The target was a DUF3471 domain-containing protein from Rhodocytophaga.

Target sequence: MYFPFILILLLTSSFTTSTPTNSFSGLHFFNVADVKEYEGIYSFQEDSPVRKYTITSKDNDLYGEADSYGANKLVKQAEADTFVSTSTYGSTIIFTRDGSTKKVTGLRLIIQGNTLQASRDK

Starting minibinder sequence: SEEEEELTEEEEEMLRPLRRRSARILEALMPPVDGGGEGEERHRRRLAEAQAPAARRLRRLVLRARRARAQ

Every structure and binding effect described here was predicted by computation, not measured.

The first candidate carried S22A and P53A, and was predicted to grip the target more tightly than the starting design. In the binder's first helix, Ala22 lay against target Pro49 as serine had. Position 53, in the second helix, made no steady contact with either side chain, but neighbouring Ala54 now reached target Pro49. Alanine suits a helix better than proline, so the benefit may have been structural, although the two effects were not separated here. This candidate became the current lead.

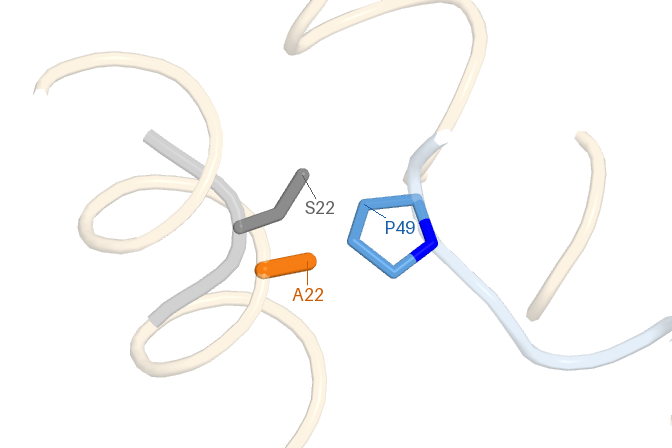
S22A beside target Pro49, with the old side chain in gray, the new one in orange and target residues in blue. Each close-up shows one of several predicted models, with close polar atoms joined by dashes; the text goes by what most predictions agree on, which may be fewer bonds.

Together, I25M and A28Q, both in the first helix, greatly weakened predicted binding. Binder Met25 kept isoleucine's contacts with target Pro49, Asn114 and Leu116 and added Ile111, while Gln28 met target Tyr89, Ile111 and Gln112 as alanine had. The contacts did not explain the loss, though these longer, more flexible side chains may have fitted less snugly. Neither was kept.

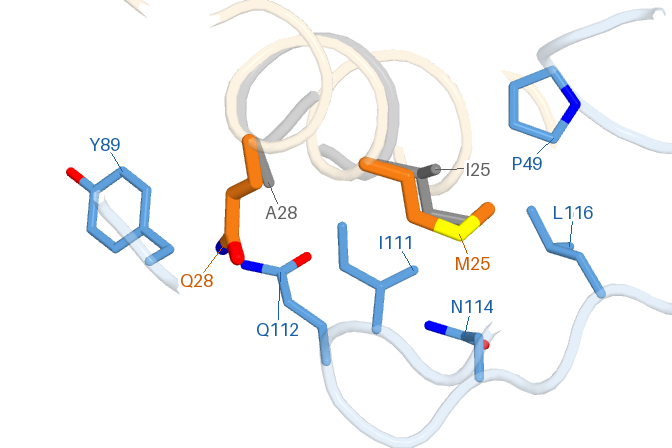
I25M and A28Q among target Pro49, Tyr89, Ile111, Gln112, Asn114 and Leu116.

For A22K with L26Y, the prediction was a large loss of binding. In the current lead, both binder residues rested on target Pro49, and Leu26 also touched target Tyr69. The candidate could not be placed reliably on the target, so its contacts were unknown. Either larger, more polar side chain might have disrupted this nonpolar patch.

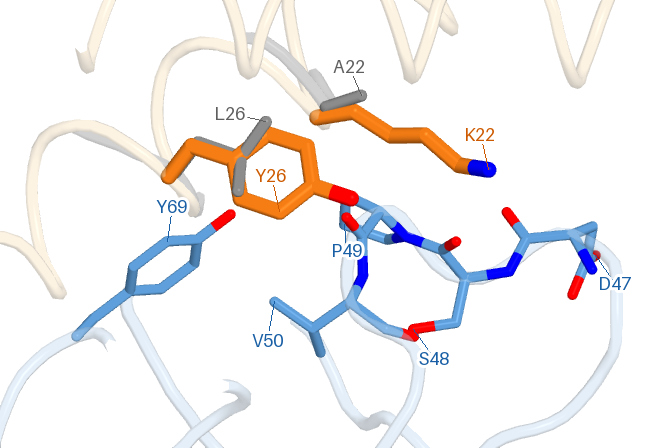
L26Y and A22K, laid onto the earlier design's pose, near target Pro49, Val50 and Tyr69.

The model suggested that R21K with A22P left affinity far lower than before. Binder Lys21 preserved arginine's contact with target Asn114 and added a hydrogen bond to it. Pro22 still touched target Pro49, but binder Leu26 and Ala54 no longer did. Proline lacks a backbone amide hydrogen and may have distorted the first helix, although its effect was not isolated.

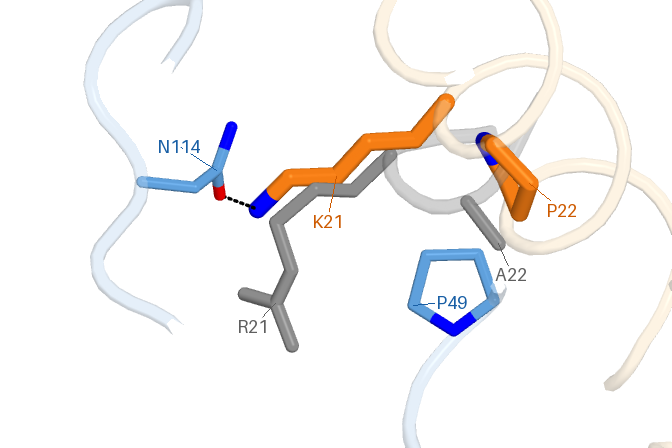
R21K and A22P with target Pro49 and Asn114.

According to the prediction, the candidate with R21L and I25A bound less well than the current lead. Binder Leu21 remained against target Asn114, but Ala25 reached only target Pro49, giving up isoleucine's contacts with Asn114 and Leu116. The shorter side chain probably left this surface underfilled, though replacing the arginine may also have mattered.

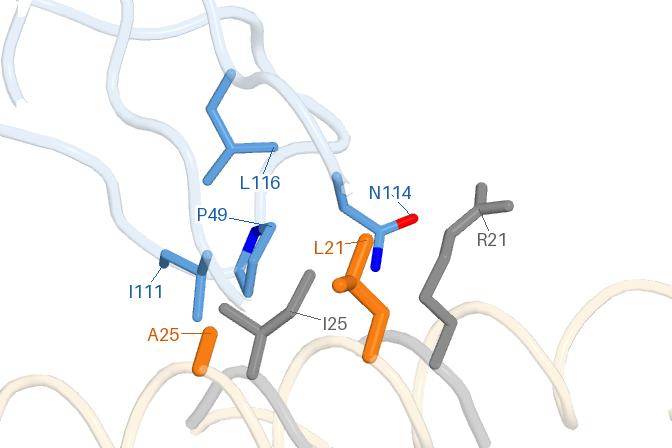
I25A and R21L near target Pro49, Ile111, Asn114 and Leu116.

The I25L candidate lost predicted affinity. Leucine kept target Pro49 and Asn114 as partners and exchanged Leu116 for Ile111, while binder Arg21 and Ala54 lost their target contacts. Because the two isomers are similar in size and hydrophobicity, the result pointed to shape: isoleucine, which branches closer to the backbone, apparently fitted better. Ile25 was retained.

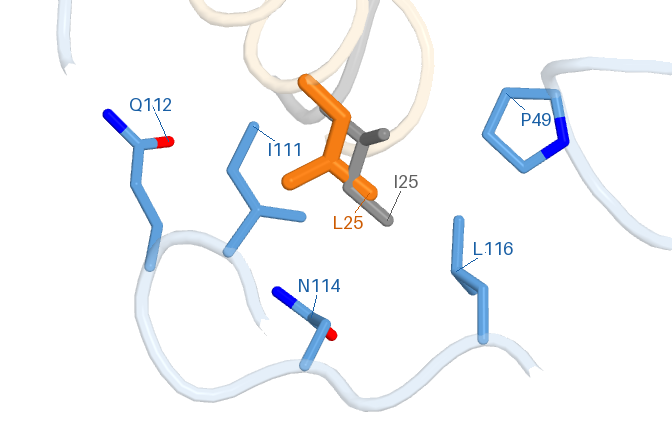
I25L near target Pro49, Ile111, Gln112, Asn114 and Leu116.

With L26F and L29R, the binder was predicted to grip the target far less tightly, and no dependable pose emerged. Binder Leu29, at the end of the first helix, had nestled among target Val50, Ala66, Leu109 and Ile111. Burying a charge in such a hydrophobic pocket would be costly, but the bulkier Phe26 could also have interfered near target Pro49 and Tyr69.

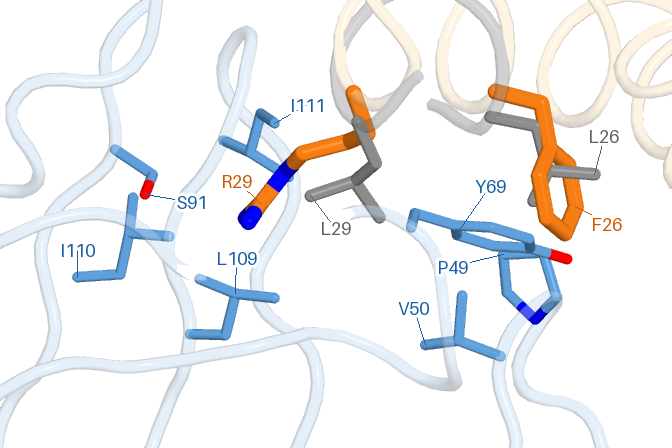
L29R and L26F, laid onto the earlier design's pose, near target Pro49, Val50, Tyr69, Leu109 and Ile111.

A22S left predicted binding essentially unchanged, and the current lead was kept. The restored serine touched target Pro49 just as alanine did, so either small residue appeared acceptable. This reversal also suggested that the first candidate's gain had come mainly from P53A, a substitution with no steady target contact.

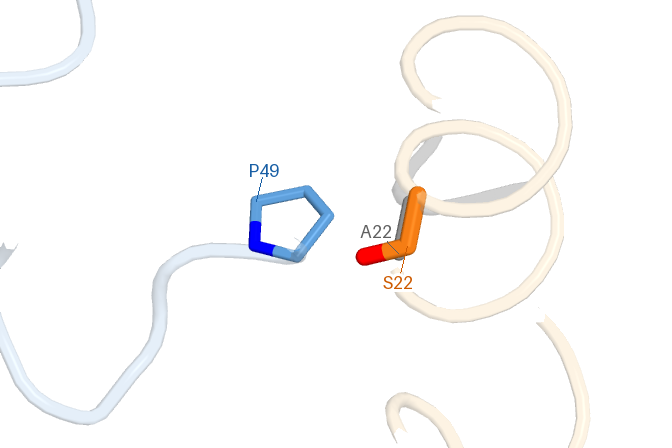
A22S beside target Pro49.

The predicted effect of A22S combined with M30F was no appreciable change. Binder Ser22 again met target Pro49. In the loop following the first helix, Phe30 took over methionine's contact with target Tyr69, and its backbone formed hydrogen bonds with target Thr88. An aromatic ring thus seemed to be tolerated, but the added bonds brought no evident advantage, and the pair was not adopted.

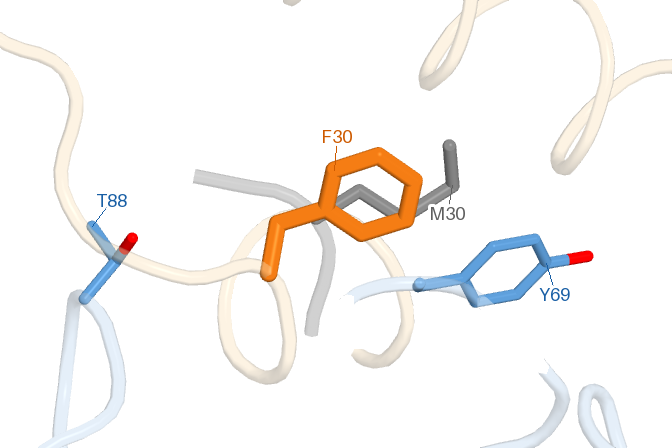
M30F with target Tyr69 and Thr88.

The model suggested that M30L with A50G left affinity about where it was. Binder Leu30 lay against target Tyr69, as methionine had, and gained backbone hydrogen bonds to target Thr88. Position 50, in the binder's second helix, only grazed that tyrosine as either alanine or glycine. The substitutions might have been individually neutral or might have offset each other, and the current lead stood.

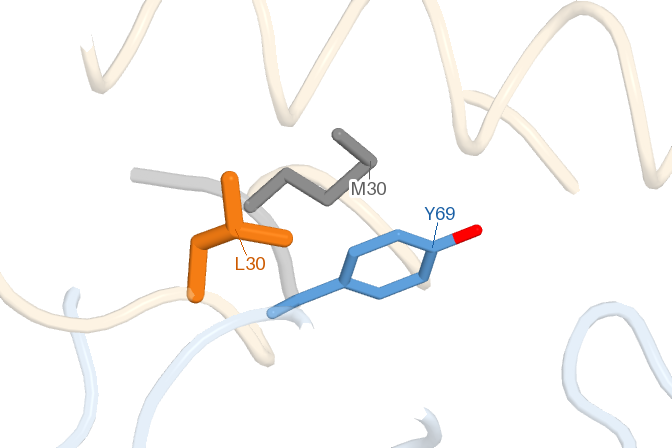
M30L beside target Tyr69.

According to the prediction, A28S with R57F bound less well than the current lead. Binder Ser28 kept alanine's contacts and added hydrogen bonds to target Ser87 and Gln112. In the second helix, Arg57 had donated a hydrogen bond to the backbone of target Glu46 and lain against target Arg51 despite their like charges, whereas Phe57 touched only target Asp47. The pose also shifted. Losing a polar anchor on this acidic loop was a plausible cause, although the serine could not be excluded.

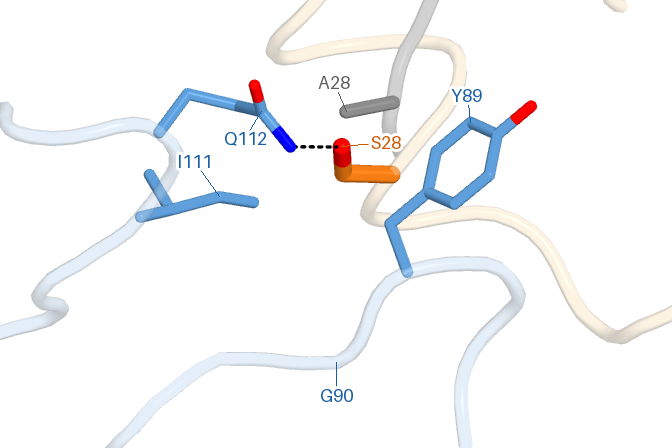
A28S near target Tyr89, Gly90, Ile111 and Gln112.

With M30L alone, the binder gained predicted affinity, and this candidate became the current lead. Leucine maintained the contact with target Tyr69, while the backbones of binder residues 28 and 30 gained hydrogen bonds to the target's Ser87–Thr88 segment. Similar bonds had appeared without benefit in the Phe30 candidate, so leucine's compact shape may have mattered more. The comparison also implied that A50G had masked this gain earlier, perhaps because glycine destabilizes helices.

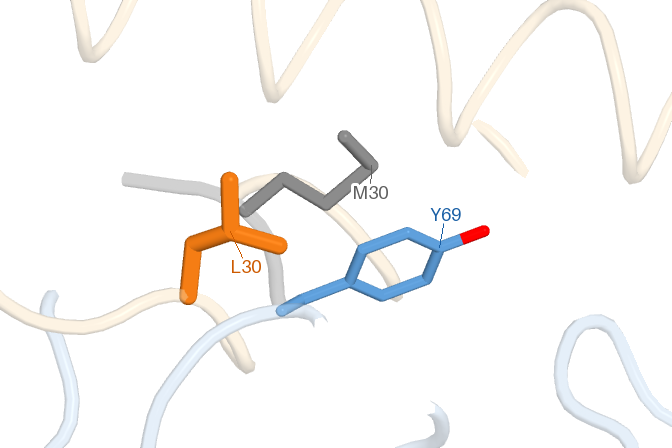
M30L next to target Tyr69.

The form carrying L29Y and P32L was predicted to grip the target much less tightly. Binder Tyr29 touched more of the pocket, adding target Val50, Ala66 and Tyr69 to Leu109 and Ile111, but lost the backbone hydrogen bond to target Asn72. In the loop, Leu32 gave up proline's contact with target Ser87, and binder Ala28 lost its hydrogen bonds to Ser87 and Thr88 of the target. An oversized pocket residue, a loosened loop or both could have been responsible.

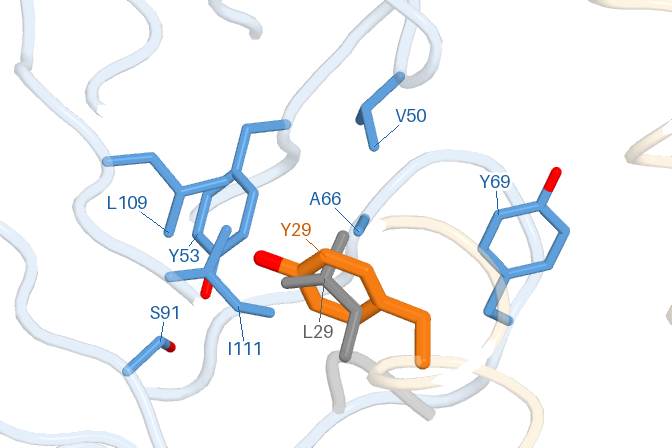
L29Y among target Val50, Tyr53, Ala66, Tyr69, Leu109 and Ile111.

V33P together with R46L strengthened predicted binding, and both passed into the current lead. Binder loop position 33 had no steady target contact before or after. In the second helix, Leu46 remained against target Tyr69 but lacked arginine's hydrogen bond to its backbone, and binder Pro31 now joined it on that tyrosine. Leucine may have given the ring a better nonpolar partner, and proline may have stiffened the loop, but their contributions were not separated.

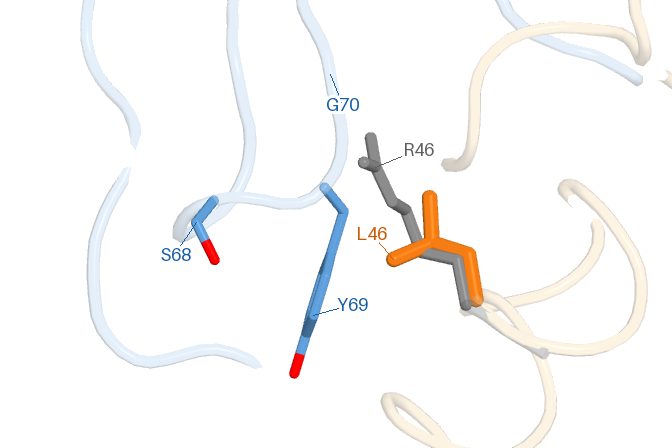
R46L near target Ser68, Tyr69 and Gly70.

For A54R, the prediction was a large loss of binding. Arginine, in the binder's second helix, kept alanine's contact with target Pro49 and added hydrogen bonds to the backbone of target Asp47 and Ser48. However, binder Leu26 and Pro31 lost touch with target Tyr69. The long side chain may have been accommodated at the expense of the surrounding fit.

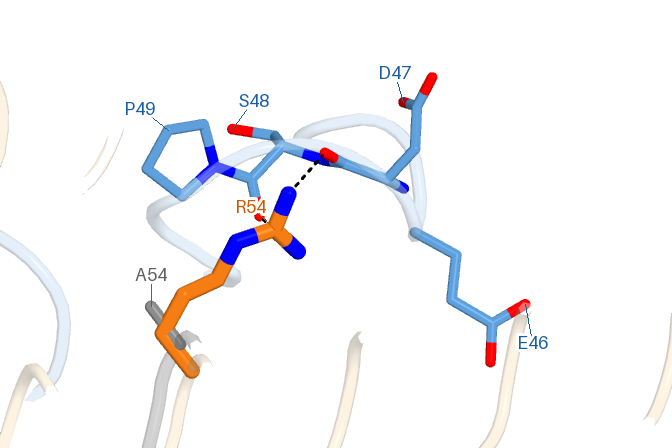
A54R with target Glu46, Asp47, Ser48 and Pro49.

The model suggested that R24Y with L46A left affinity lower than before. Position 24, in the binder's first helix, only brushed target Gln112 with either side chain. Ala46 no longer reached target Tyr69, and binder Ala54 lost its contact with target Pro49. Uncovering the tyrosine seemed the likelier cause, though the pairing left this uncertain.

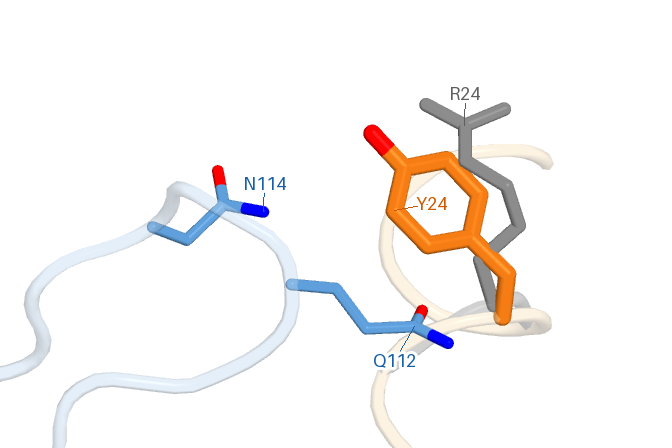
R24Y near target Gln112 and Asn114.

According to the prediction, the A54M candidate bound less well than the current lead. Methionine touched target Pro49, as alanine had, while binder Arg21 lost its contact with target Asn114. Since both a charged and a nonpolar long side chain had fared worse at position 54, limited space was the simplest inference, and alanine was retained.

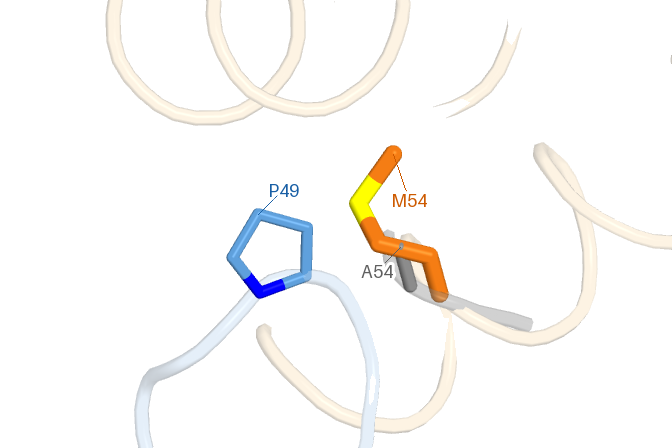
A54M beside target Pro49.

The L30Q candidate lost much of its predicted affinity. Glutamine preserved both the contact with target Tyr69 and the backbone hydrogen bonds to target Thr88, although binder Ala28 and Pro32 lost interactions with that threonine. Methionine, phenylalanine and leucine had all been accommodated here, which suggested that a polar amide was a poor partner for the tyrosine ring even with the residue's own backbone bonds intact.

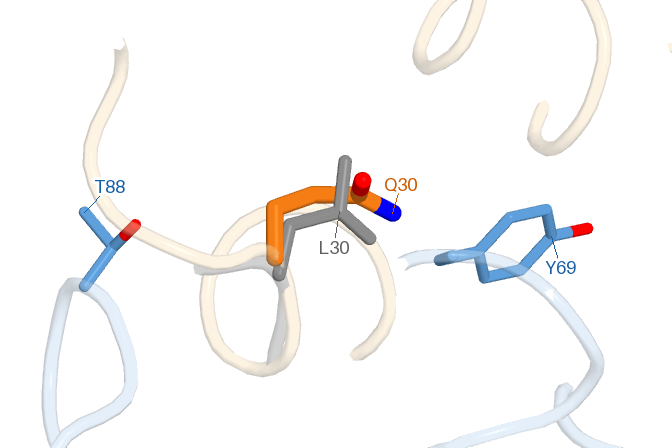
L30Q with target Tyr69 and Thr88.

With L29F and P31F, the binder was predicted to grip the target far less tightly. Binder Phe29 added target Leu109 and Leu116 to leucine's pocket contacts but lost the backbone hydrogen bond to target Asn72. Binder Pro31 had lain against target Tyr69, Gly70 and Asn72 and hydrogen-bonded to Thr88 through its backbone, whereas Phe31 simply rested on target Thr88 and Tyr89. As with L29Y and P32L, an aromatic pocket residue came together with the removal of a loop proline, so neither could be blamed alone.

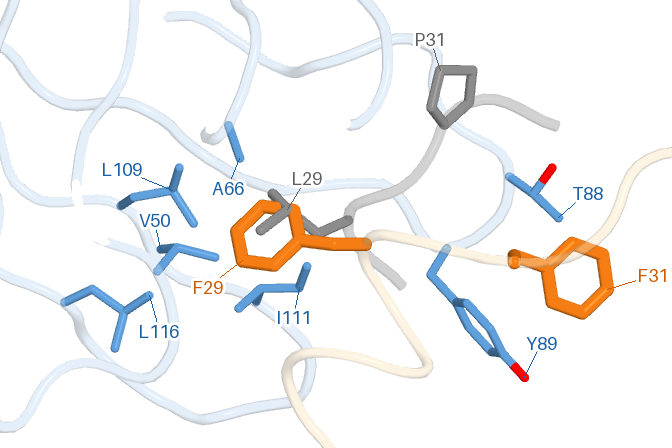
L29F and P31F among target Val50, Ala66, Thr88, Tyr89, Leu109, Ile111 and Leu116.

The best design overall carried S22A, M30L, V33P, R46L and P53A. It was predicted to bind far better than the starting design, with a confidently modelled interface.

Final sequence: SEEEEELTEEEEEMLRPLRRRAARILEALLPPPDGGGEGEERHRRLLAEAQAAAARRLRRLVLRARRARAQ

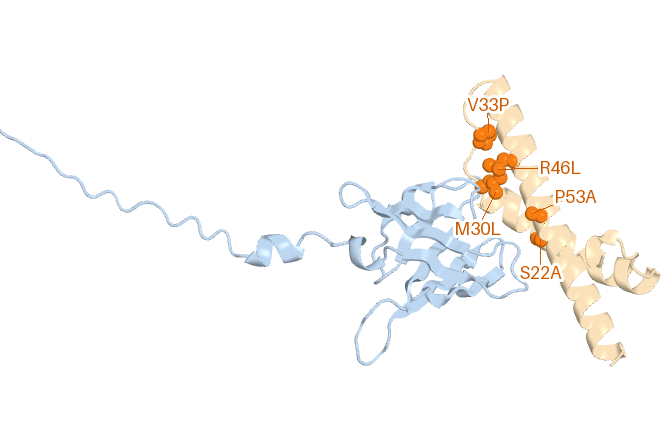
The final complex, with the target in pale blue, the binder in pale orange and side chains that differ from the start as orange spheres.

Taken together, the predictions favored closely fitting aliphatic side chains at the centre of the interface. These were binder Ile25 against target Pro49, Ile111 and Asn114, Leu26 between target Pro49 and Tyr69, and Leu29 in the pocket lined by target Val50, Ala66 and Ile111. Target Tyr69 was best served by nonpolar partners, notably binder Leu30 and Leu46. Small residues were favored facing target Pro49, with alanine or serine at binder position 22 and alanine at 54.

Around this core, the best design used the backbone of binder Ala28, Leu30 and Pro31 to hydrogen-bond with the target's Ser87–Tyr89 loop. It kept prolines at loop positions 31 to 33 and a helix-forming alanine at 53. At the edges, binder Arg21 hydrogen-bonded to target Asn114, while Arg57, Leu61 and Arg64 engaged the acidic loop around target Glu46, with Arg64 forming a salt bridge.

The clearest changes to avoid, each tested alone, were leucine at binder position 25, glutamine at 30 and long side chains at 54. Paired substitutions also argued, less decisively, against bulky or charged residues at 22, 26 and 29, proline at 22, and replacing Ala28, Arg57 or the prolines at 31 and 32. Additional contacts or hydrogen bonds did not reliably raise predicted affinity, which appeared to depend more on matching the size, shape and polarity of each site.